# Minibinder mutations against an actinomycete Rieske protein

A loop tryptophan, flanked by proline and histidine, is the most distinctive residue of this site on a Rieske 2Fe-2S domain-containing protein from Actinomycetes. Nearby strands add a largely hydrophobic surface. Every structure and binding effect described here is computed, not measured.

Target sequence: MRDRVVVGRSADLADGDRLVVDVDGTEIGVFRIGGELYAYGNYCVHAGGPVCQGMIINRVVERLDADGRSLGDAFSDDVHIVCPWHGYEYDLRTGAHPGDPRVRLRDYRVFEQGGEIVVEL

Starting minibinder, 93 residues: SREEYEEQVRELARKMTEMFEEVAGDNEKARALVEEFKEKAAGIDELPKSEAKDIFTEYLNKVFNVLTEEQKLKFLKKYYELLPFMEEFHRNQ

The binder meets the target with its third and fourth helices. Each trial makes one mutation in the working design, meaning the best design so far, and is compared with it. Only predicted improvements are carried forward.

Trial 1. K53E reverses the charge of a helix 3 residue that rests against target W85. The mutation appears beneficial to predicted binding and enters the working design. E53 rests against the same tryptophan, so the contacts do not explain the gain. Possibly a long, positively charged side chain suits this spot poorly.

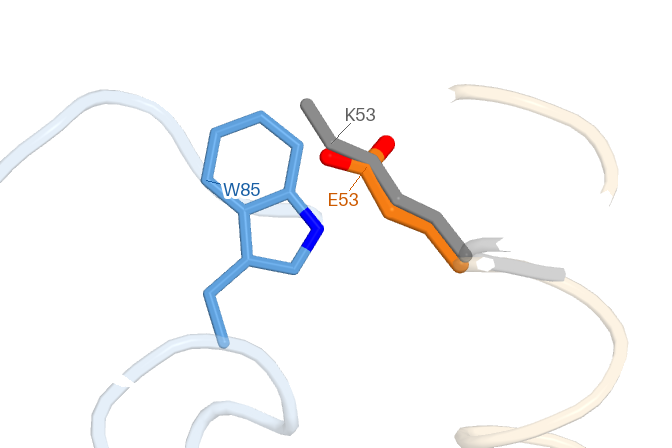
K53E beside target W85, with the old side chain in gray, the new one in orange and the target in blue. Dashes in these pictures mark polar contacts in a single prediction; only those that persist from model to model count as bonds in the text.

Trial 2. M86A shortens a helix 4 methionine that only grazes target P84 and W85. Applied to the working design, it is predicted to yield a looser binder and is dropped. A86 grazes only W85, while binder Y79 gains a hydrogen bond to the target P84 backbone and binder L83 meets target H86. The loss despite these additions suggests that methionine fills useful space or supports the helix.

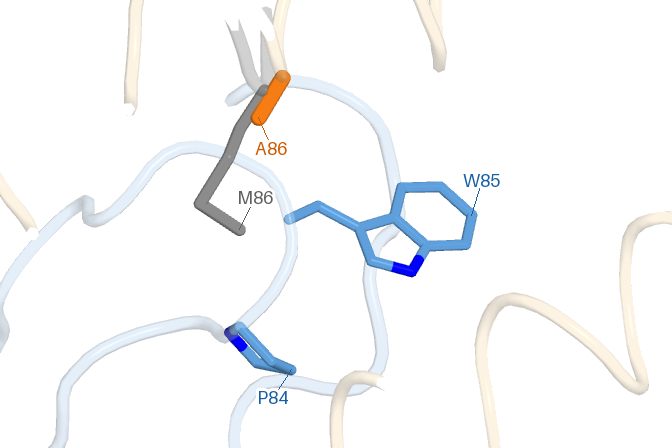
M86A with target P84 and W85.

Trial 3. T68N replaces a binder loop threonine that has no lasting contact with the target. One would expect this variant to bind just as tightly as the working design. N68 also stays clear of the target, which probably explains why this polar exchange matters little.

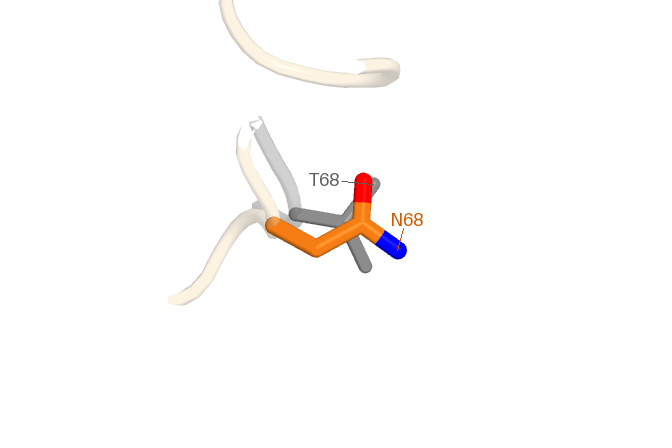
T68N, with no target residue close enough to draw.

Trial 4. E87S removes a helix 4 glutamate that lies against target H86. The predicted call is no effect on binding. The smaller serine only brushes target W85 and H86, suggesting that neither the charge nor the reach of glutamate is essential.

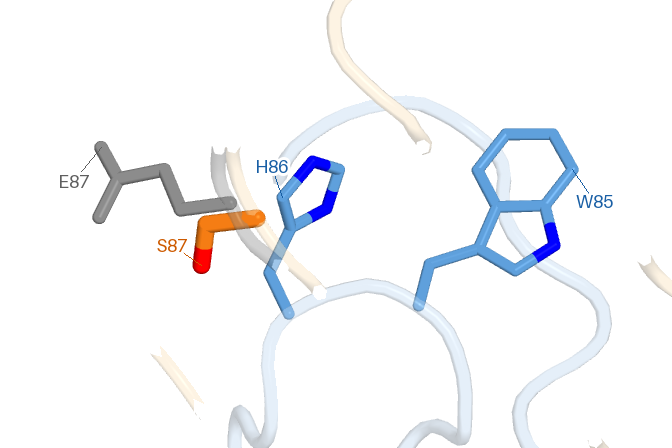
E87S with target W85 and H86.

Trial 5. E53V puts a small hydrophobic side chain in place of the glutamate against target W85. The computed verdict is unchanged binding, so E53 stays. Valine hardly reaches W85 yet does as well, which suggests that the gain in trial 1 comes more from losing lysine than from adding negative charge.

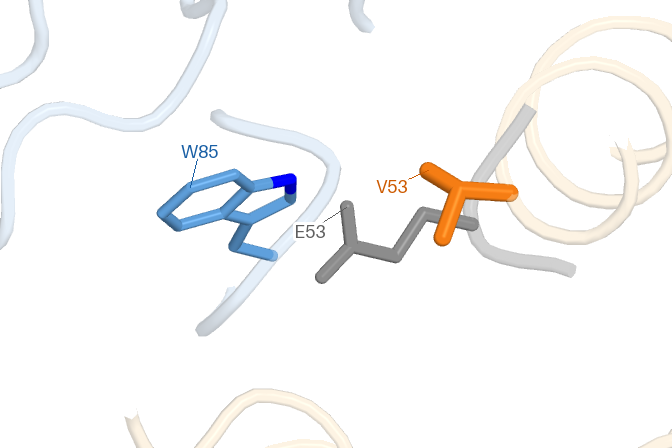
E53V beside target W85.

Trial 6. F64Y adds a hydroxyl to a helix 3 ring seated on target M55 and I57. In the prediction it appears beneficial to binding, and it joins K53E in the working design. Y64 keeps both partners and shows no new hydrogen bond to the target, so the contacts leave the gain unexplained. The hydroxyl may suit a partly solvated edge of the hydrophobic patch.

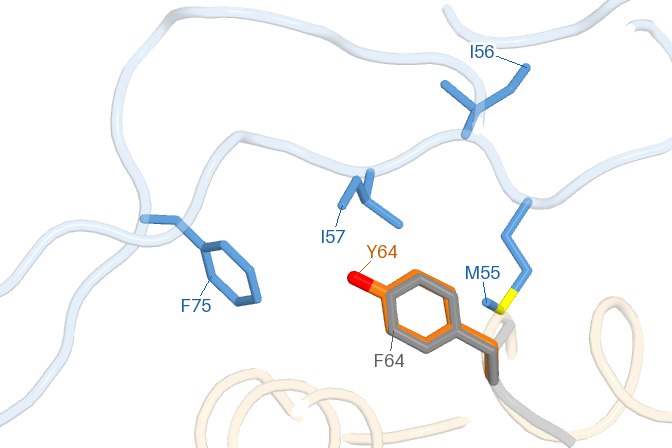
F64Y with target M55, I56, I57 and F75.

Trial 7. E69K reverses the charge of a helix 4 residue lying against target F75. It yields a binder predicted to be equivalent to the working design. K69 lies against the same ring, so the contact probably uses the aliphatic stretch that both side chains share.

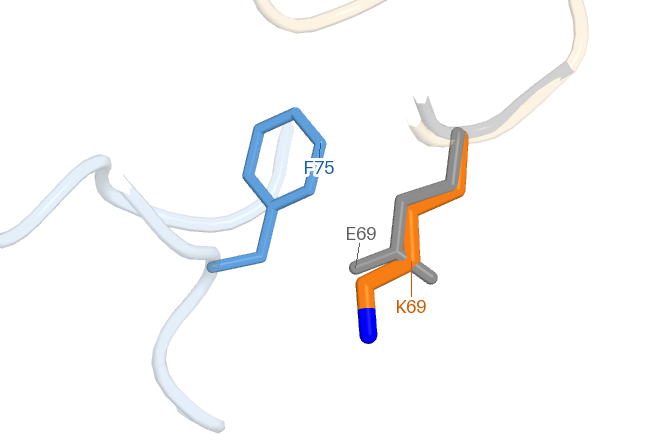
E69K beside target F75.

Trial 8. T57I replaces a helix 3 threonine that touches target Q53 and P84. The variant is expected to bind as tightly as the working design. I57 keeps both contacts. Binder E53 gains a hydrogen bond to target W85, while binder Y79 and H90 lose touch with target V82 and H86, respectively. Either beta-branched residue seems to fit, and the other shifts may cancel.

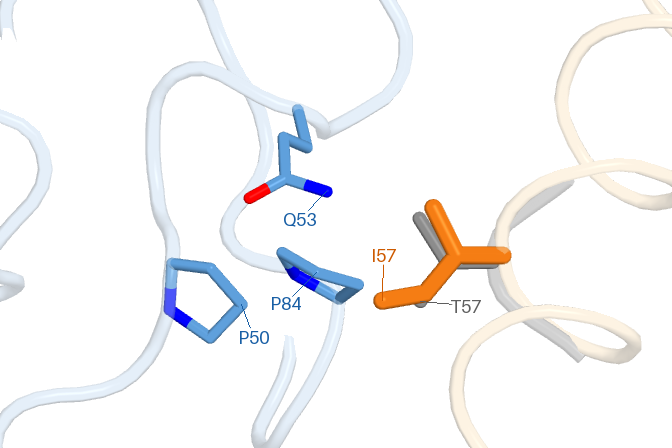
T57I with target P50, Q53 and P84.

Trial 9. N61W replaces a helix 3 asparagine that hydrogen-bonds to the backbone of target Q53 and leans on M55. The prediction is reduced binding, and N61 stays. Tryptophan spreads across target R18, M55 and I56 but loses the backbone bond. The added surface apparently cannot make up for that small, well-placed amide.

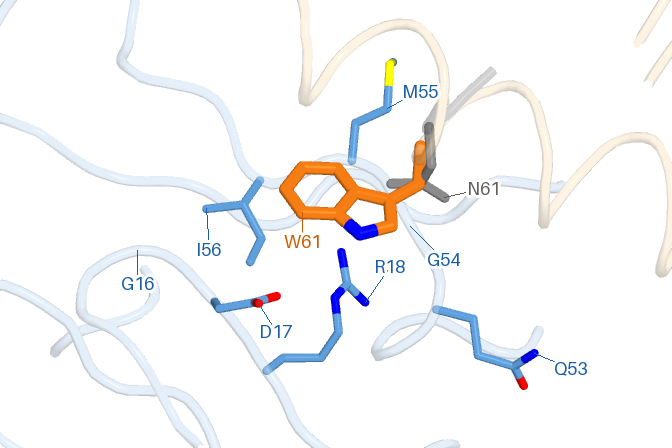
N61W among target residues including R18, Q53, M55 and I56.

Trial 10. N61H puts a polar ring in place of the same asparagine, the partner of target Q53 and M55. The modelled verdict is weaker binding, so the mutation is dropped. H61 touches and hydrogen-bonds to target R18 but gives up both original contacts. Both substitutions lose the Q53 backbone bond, making that the likely common cause.

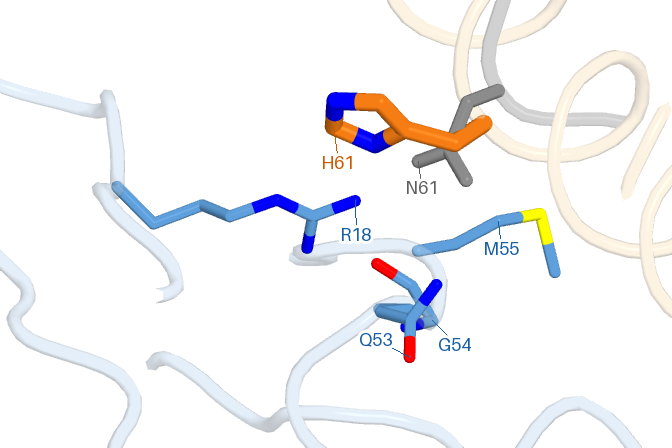
N61H with target R18, Q53, G54 and M55.

Trial 11. V66A trims a helix 3 valine with no persistent target contact. It appears inconsequential for predicted binding. A66 likewise has no target partner, and a new contact between binder Q93 and target W85 seems to add little.

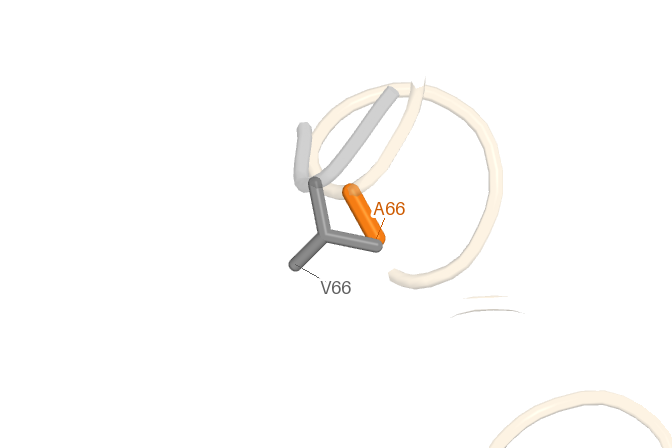
V66A, with no target residue near enough to show.

Trial 12. E39R reverses a charge on helix 2, outside the interface. Applied to the working design, it yields a binder of about equal computed strength. R39 does not engage the target either, and is probably too remote for its charge to matter.

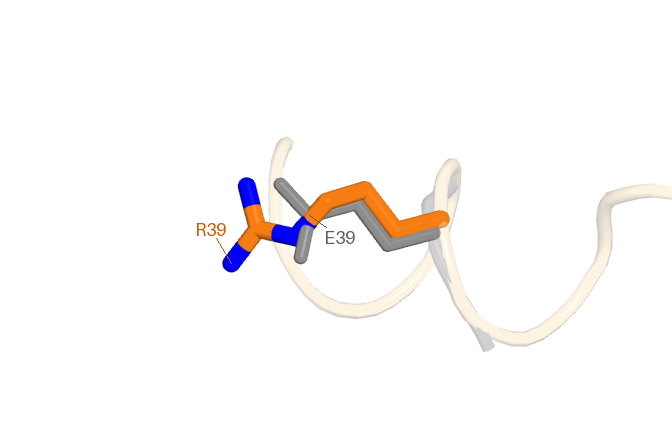
E39R, with no target residue within drawing range.

Trial 13. T68N changes the loop threonine again, now with Y64 in the binder and still with no target partner at position 68. One would expect binding as tight as the working design's. N68 forms no stable contact, so the nearby tyrosine seems to give it no new role.

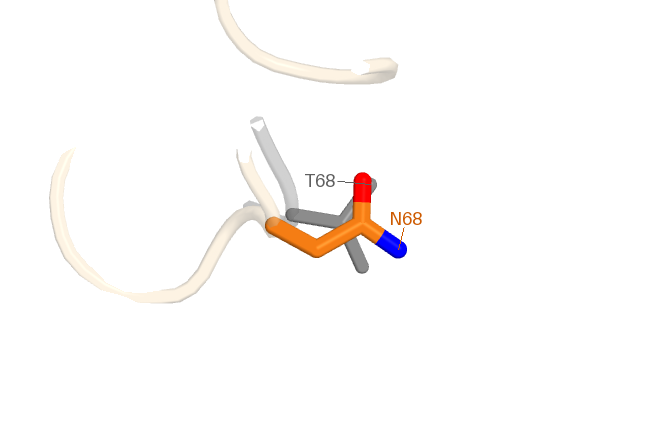
T68N, with no target residue near enough to appear.

Trial 14. A30G removes the methyl group of a helix 2 alanine that lies off the interface. The predicted call is that it does nothing to binding. G30 also lacks a target partner. Glycine tends to destabilize helices, but any such cost does not show in this comparison.

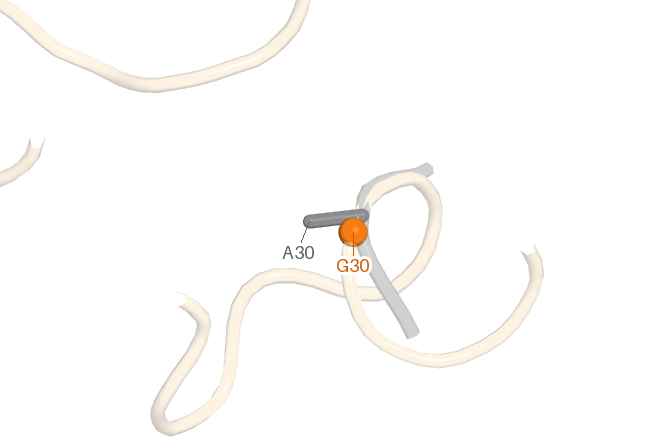
A30G, with no target residue close enough to include.

Trial 15. H90I replaces a histidine near the end of helix 4 that sits against target W85 and H86. The computed verdict is unchanged binding. I90 keeps only the W85 contact, and binder E53 gains a hydrogen bond to that tryptophan. Either the H86 contact is worth little or the new bond offsets its loss.

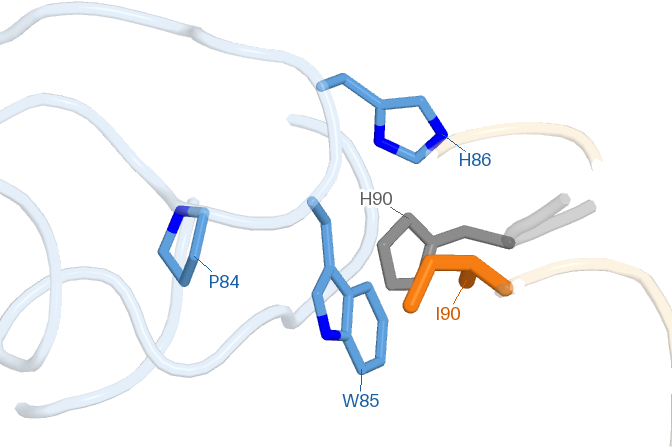
H90I with target P84, W85 and H86.

Trial 16. L83M exchanges a helix 4 leucine resting on target G87 for a more flexible side chain. The mutation appears neutral for predicted binding. M83 shifts to target H86, and binder Y80 takes up G87. Binder Y79 leaves target V82 and gains hydrogen bonds to the backbone of target C83 and P84. This region seems to allow alternative arrangements of similar merit.

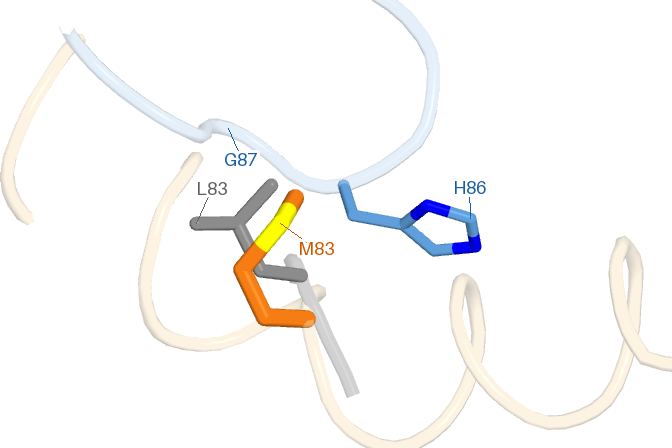
L83M with target H86 and G87.

The best design overall carries K53E and F64Y. It is predicted to bind far better than the starting design, and its interface is modelled with confidence.

Final sequence: SREEYEEQVRELARKMTEMFEEVAGDNEKARALVEEFKEKAAGIDELPKSEAEDIFTEYLNKVYNVLTEEQKLKFLKKYYELLPFMEEFHRNQ

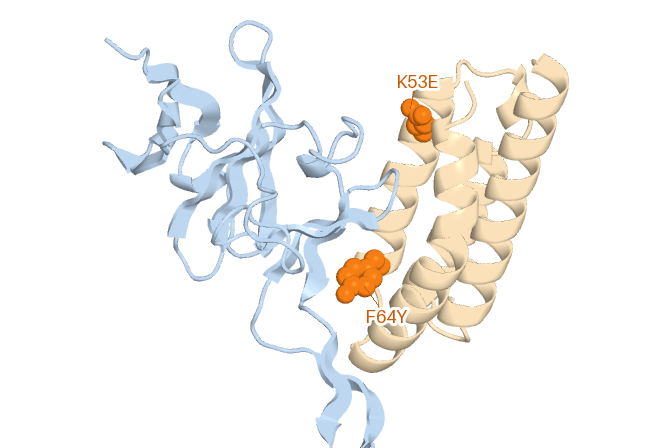
The final complex, with the target in pale blue, the binder in pale orange and the mutated side chains E53 and Y64 as orange spheres.

Against this target, the predictions favor aromatic and aliphatic side chains over the hydrophobic strands. Binder Y64, F75 and Y79 gather on target M55, binder Y64 and L76 cover target I57, and binder E69, K72, L73 and L76 surround target F75. Tyrosine is preferred to phenylalanine at binder position 64, while 69 accepts either charge. The rest of this group is untested, as is the hydrogen bond from binder Y80 to target E89.

Around the target's W85 loop, the predictions favor glutamate or valine at binder position 53 and methionine at 86. They tolerate threonine or isoleucine at 57, leucine or methionine at 83, glutamate or serine at 87, and histidine or isoleucine at 90. At binder position 61 they favor asparagine, whose small amide reaches the backbone of target Q53. They argue against lysine at 53, alanine at 86, and tryptophan or histidine at 61, even where the change brings new contacts.